# Binding a helix-and-loop surface of YgiN with a nanobody

The site on quinol monooxygenase YgiN from Fodinibius poses a mixed chemical problem. Its helices and the adjoining loop place nonpolar side chains among charged ones, so a binder must cover greasy surface without stranding polar groups away from water.

Target sequence: MKNSDLVIMTTAEAKPGKQKTVQQALRDVAKAARSQSGCIEYNVFRSAENPAVTVNFERWGSKEERDTFLASEDVKKFASAVSDGFVESPQPVSYEILEEA

Starting nanobody: QLQLQESGPGLVKPSETLSLTCTVSGGSVNGMYYYWGWIRQPPGKGLEWIGHIFQNVYTEYEPSLENRVTISVDTSKNQFSLKLSSVTAADTAVYYCARGWGADYYDHRGQGTLVTVSS

All structures and binding effects described here are computed, with none measured in the laboratory. Each trial ranks a variant against the working design, meaning the best one so far. Numbering runs sequentially along each chain and follows no antibody scheme.

## 1. W101I

Engineered into the starting nanobody, W101I is predicted to preserve binding. In the binder's CDR3, W101 lies against target S83 and D84, while isoleucine reaches only S83. The contact with D84 therefore seems to add little. The working design keeps tryptophan.

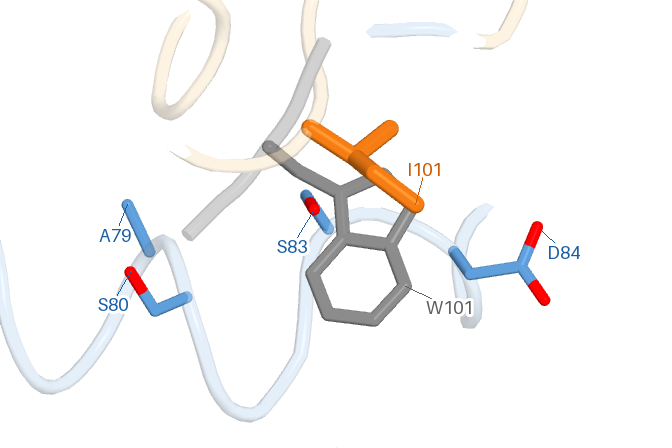
W101I beside target S83 and D84, with the old side chain gray, the new one orange and target residues blue. Each close-up shows one of several predicted models, with close polar atoms joined by dashes; some don't hold up in repeat predictions, and the text doesn't count them.

## 2. M32L/Q55N

The M32L/Q55N pair is thought to leave the nanobody better able to bind. In CDR1, leucine keeps methionine's backbone hydrogen bond to target P90 and its contact with P92, but no longer rests against P90. In CDR2, asparagine keeps glutamine's hydrogen bond to the backbone of target L70. Both new side chains are less flexible and may cost less to hold in place, though neither can be credited alone. Both are carried forward.

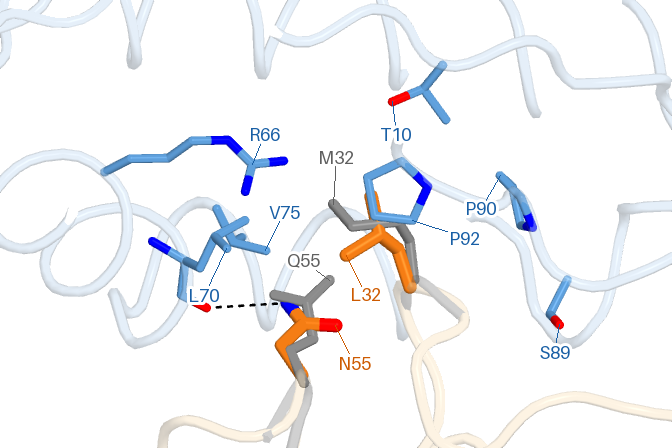
M32L/Q55N with target L70, P90 and P92.

## 3. G102T

Versus the working design, G102T is probably the stronger binder. Glycine at this CDR3 position has no lasting contact with the target, whereas threonine meets S80 on a target helix. The added surface may account for the gain, as may a stiffer loop. The swap is kept.

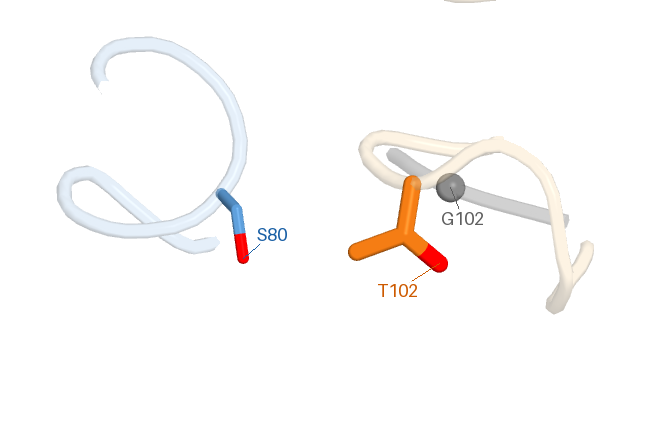
G102T beside target S80.

## 4. W101P

Introducing W101P is expected to leave binding about the same. Proline touches target S83 and D84, as tryptophan does. Elsewhere, binder Y58 gains a hydrogen bond to target K76, and binder Y33 loses contact with target A79. These shifts may offset one another, and a large ring again looks dispensable at 101. The swap is not adopted.

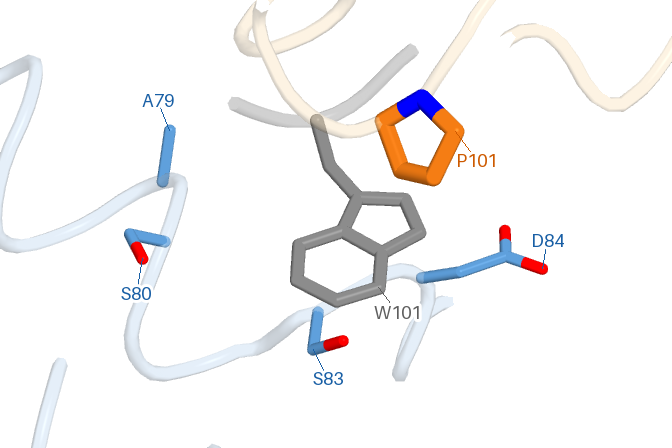
W101P with target A79, S80, S83 and D84.

## 5. F54W

F54W is predicted to leave the nanobody far less able to bind. In CDR2, F54 sits against target V75, K76 and A79, where small nonpolar groups and lysine's hydrocarbon stem suit a phenyl ring. The variant cannot be placed reliably on the target, so it is only an inference that the larger indole fails to fit. F54 stays.

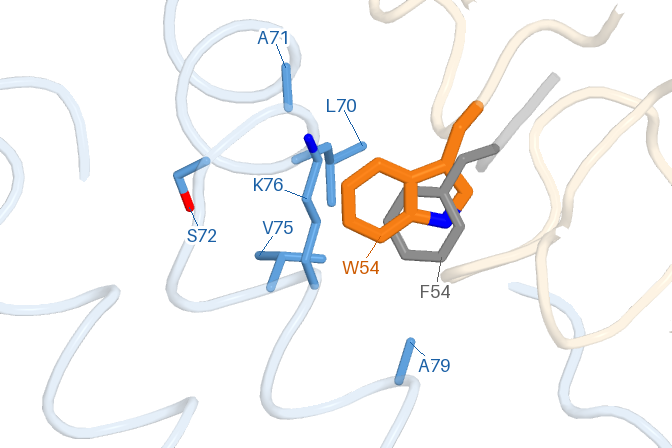
F54W among target V75, K76 and A79.

## 6. Y33F/F54Y

Against the working design, Y33F/F54Y is probably a much weaker binder. Binder Y33 in CDR1 spans target V75, F78, A79, F86 and P90, sharing a nonpolar patch with binder F54. One ring loses a hydroxyl and the other gains one, and no dependable binding geometry emerges. Either change could be responsible, and neither is kept.

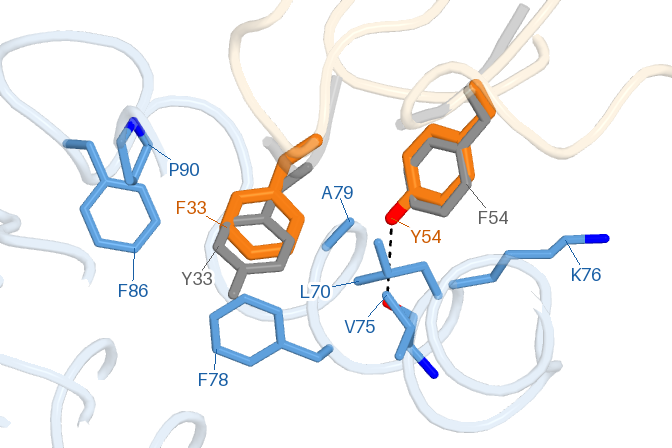
Y33F/F54Y with target V75, K76, F78, A79, F86 and P90.

## 7. Y33V

Built into the working design, Y33V loosens predicted binding greatly. Valine still touches target F78 and A79 but gives up V75, F86 and P90. Binder Y34 also loses its hydrogen bond to target D84. The short side chain apparently cannot bridge helix and loop as the ring does, and Y33 is retained.

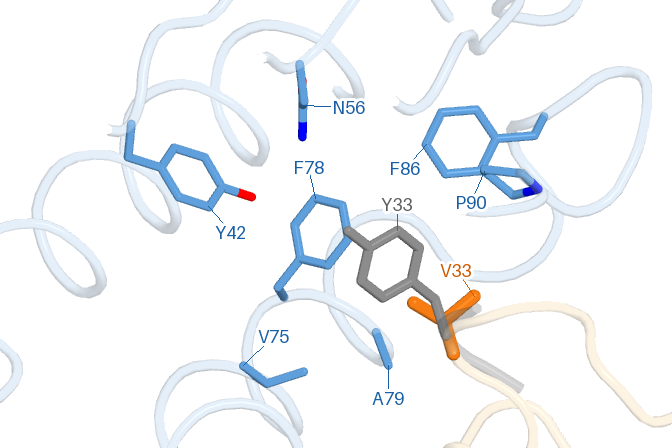
Y33V facing target V75, F78, A79, F86 and P90.

## 8. Y35E/V57N

Y35E/V57N is thought to make the nanobody much less able to bind. Y35 in CDR1 only grazes target K76, while V57 in CDR2 nestles against target D67, L70 and A71. The variant's placement is uncertain. Asparagine may suit that helical surface poorly, or glutamate may unsettle the nanobody itself, but the pair does not separate these effects. Both swaps are dropped.

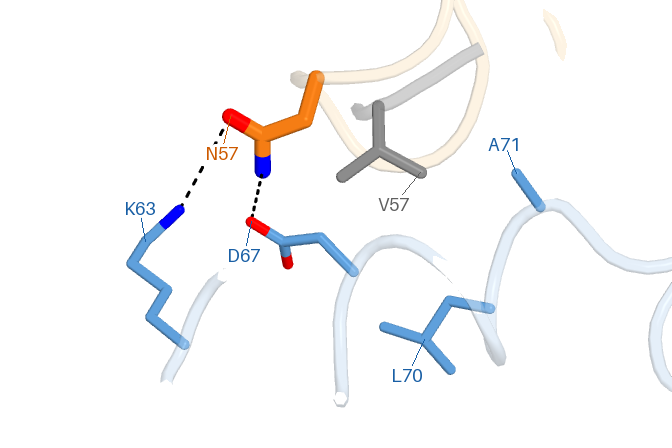
V57N beside target D67, L70 and A71.

## 9. F54E/W101Y

Compared with the working design, F54E/W101Y is expected to bind far more weakly. The original rings contact target V75, K76 and A79 from position 54, and S83 and D84 from 101. No trustworthy arrangement is found for their replacements. Since 101 tolerates other swaps, a charge on the nonpolar patch at 54 is the likelier cause, although it is not tested alone. Neither swap is kept.

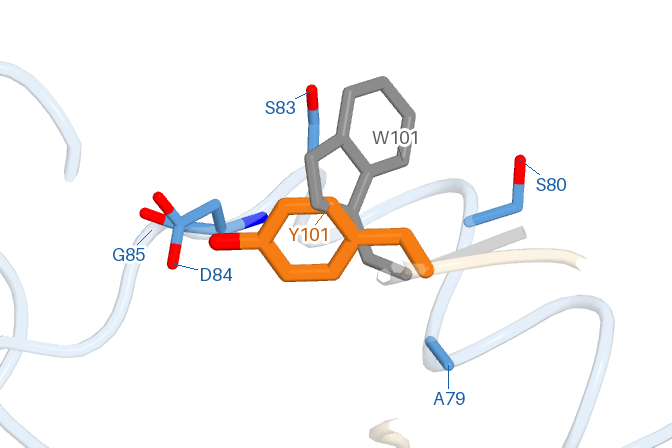
W101Y laid onto the earlier design's pose, near target S83 and D84.

## 10. N30T/L32S

Together, the N30T/L32S swaps sharply loosen modelled binding. In CDR1, N30 only brushes target P90 and P92, while L32 leans on P92 and bonds to P90 through its backbone. The variant has no well-defined position on the target. Losing leucine's nonpolar bulk is a plausible cause, but N30T may contribute. The working design is unchanged.

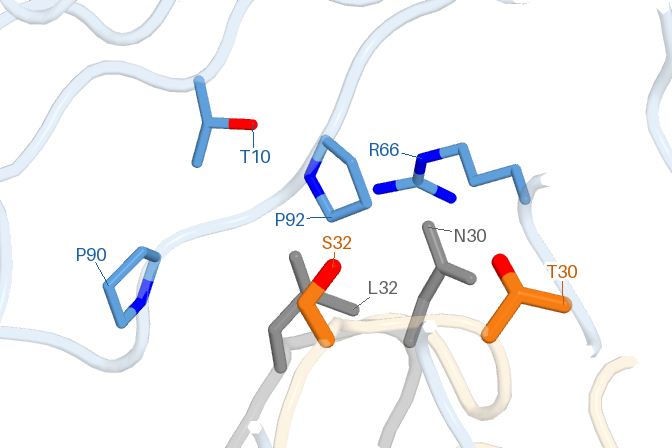
N30T/L32S with target T10, R66, P90 and P92.

## 11. L32D

L32D is thought to leave this binder far less able to engage the target. Aspartate could in principle keep the backbone bond to target P90, but it offers a carboxylate where leucine meets the nonpolar ring of target P92. Stripping water from that charge may be costly, though no reliable complex is available to show it. L32 stays.

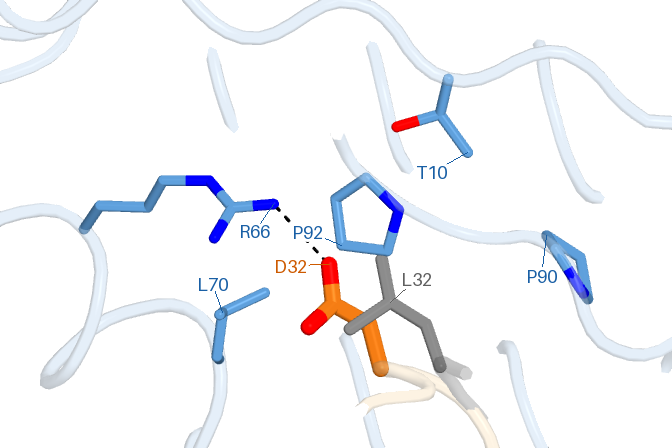
L32D near target L70, P90 and P92.

## 12. G31A

Versus the working design, G31A is probably the weaker binder. This CDR1 glycine skims target S89, P90 and Q91. Alanine makes firmer contact with S89, but binder S28 loses its hydrogen bond to target Q91, and binder R99 its salt bridge to target D84. The added methyl may nudge the loop out of position. Glycine is retained.

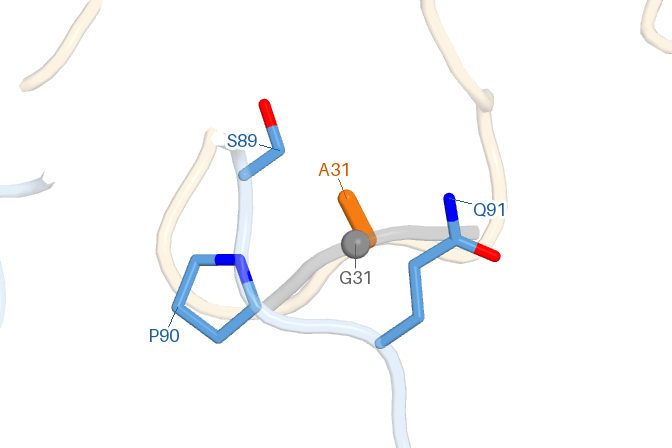
G31A beside target S89, P90 and Q91.

## 13. V57G

Placed in the working design, V57G is predicted to weaken binding severely. It removes the side chain that meets target D67, L70 and A71, and the variant settles into no convincing orientation. Lost nonpolar contact and a floppier CDR2 are both reasonable explanations. V57 stays.

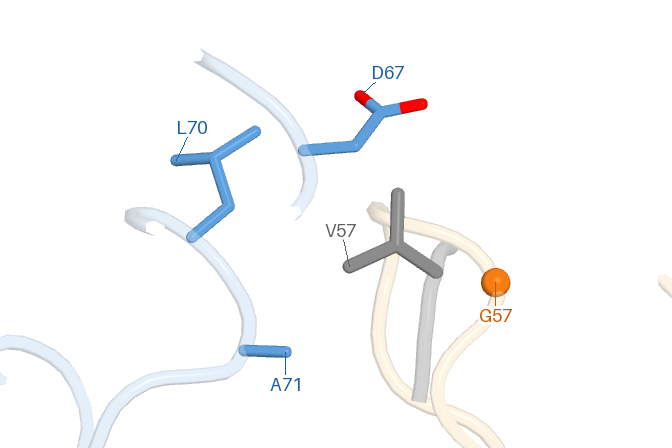
V57G laid onto the earlier design's pose, with target D67, L70 and A71.

## 14. Y34V

Y34V is expected to leave the nanobody better able to bind. The CDR1 tyrosine hydrogen-bonds to target D84 and lies against D84 and S89, whereas valine scarcely reaches S89. Binder L32 and N55 gain contact with target L70, and binder W101 with target F86. Meanwhile, binder S28 loses its bond to target Q91, Y33 its contact with target F78, and R99 its salt bridge to target D84. The smaller residue may let the interface reseat, but these mixed changes do not clearly explain the gain. The swap is carried forward.

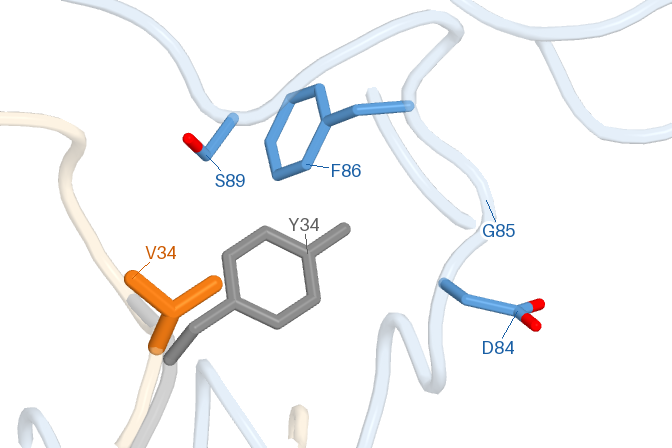
Y34V with target D84, G85, F86 and S89.

## 15. L32P

Next to the working design, L32P is probably a far weaker binder. Leucine now touches target L70 and P92 and keeps its backbone bond to P90. Proline lacks an amide hydrogen and restricts backbone shape, so it may disrupt that bond as well as the side-chain contacts. Its actual placement is unresolved, and the swap is dropped.

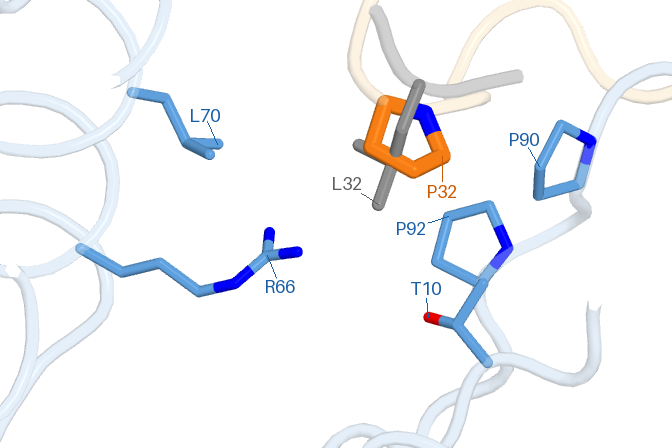
L32P among target L70, P90 and P92.

## 16. Y58A

Engineered into the working design, Y58A tightens predicted binding. The CDR2 tyrosine rests on target A71 and K76, while alanine touches only A71. Removing the ring might ease crowding near the lysine, but the contacts alone do not account for the improvement. The swap is kept.

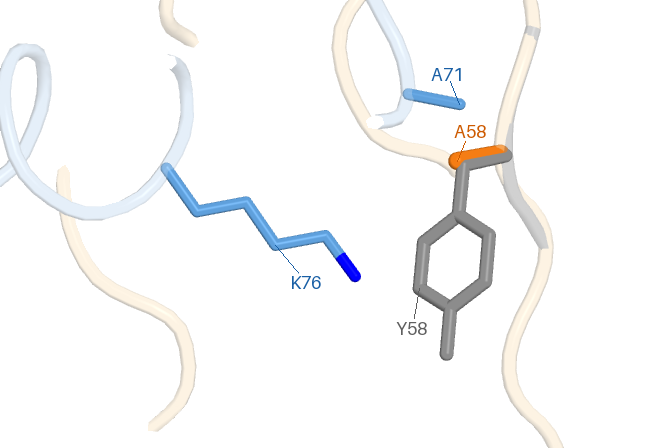
Y58A beside target A71 and K76.

## The resulting design

The best design of the series carries M32L/Y34V/Q55N/Y58A/G102T. It is predicted to bind far better than the start, with a confidently modelled interface in which binder S28 again hydrogen-bonds to target Q91.

Final sequence: QLQLQESGPGLVKPSETLSLTCTVSGGSVNGLYVYWGWIRQPPGKGLEWIGHIFNNVATEYEPSLENRVTISVDTSKNQFSLKLSSVTAADTAVYYCARGWTADYYDHRGQGTLVTVSS

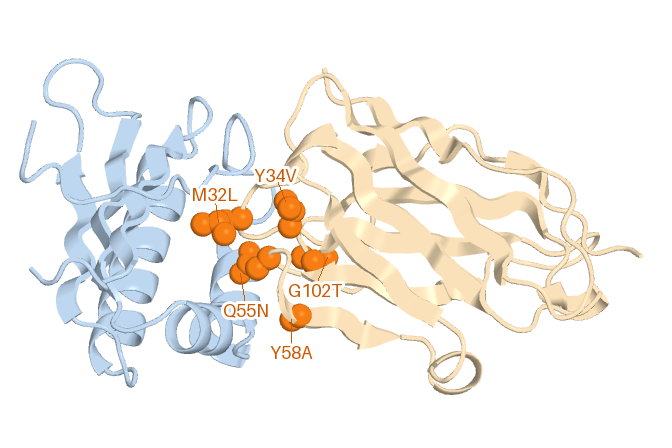
The whole final complex, with the target pale blue, the binder pale orange and side chains that differ from the start as orange spheres.

## What this target wants from a binder

The predictions favor a closely fitted, largely nonpolar core. Binder Y33 supplies a ring spanning the target's helix and loop, F54 a plain phenyl against target V75, K76 and A79, and V57 a compact hydrophobe against target D67, L70 and A71. Binder L32 and N55, favored as a pair, hydrogen-bond to the target backbone at P90 and L70.

Around this core, the predictions favor small residues on the binder: glycine at 31, valine at 34, alanine at 58 and threonine at 102. Position 101 accepts tryptophan, isoleucine or proline, and polar bonds to target D84 appear expendable.

They disfavor aspartate or proline at binder position 32, shrinking 33 to valine, enlarging 54 to tryptophan and removing the side chain at 57. More polar residues at 54 and 57 also look risky, though that evidence comes only from paired swaps.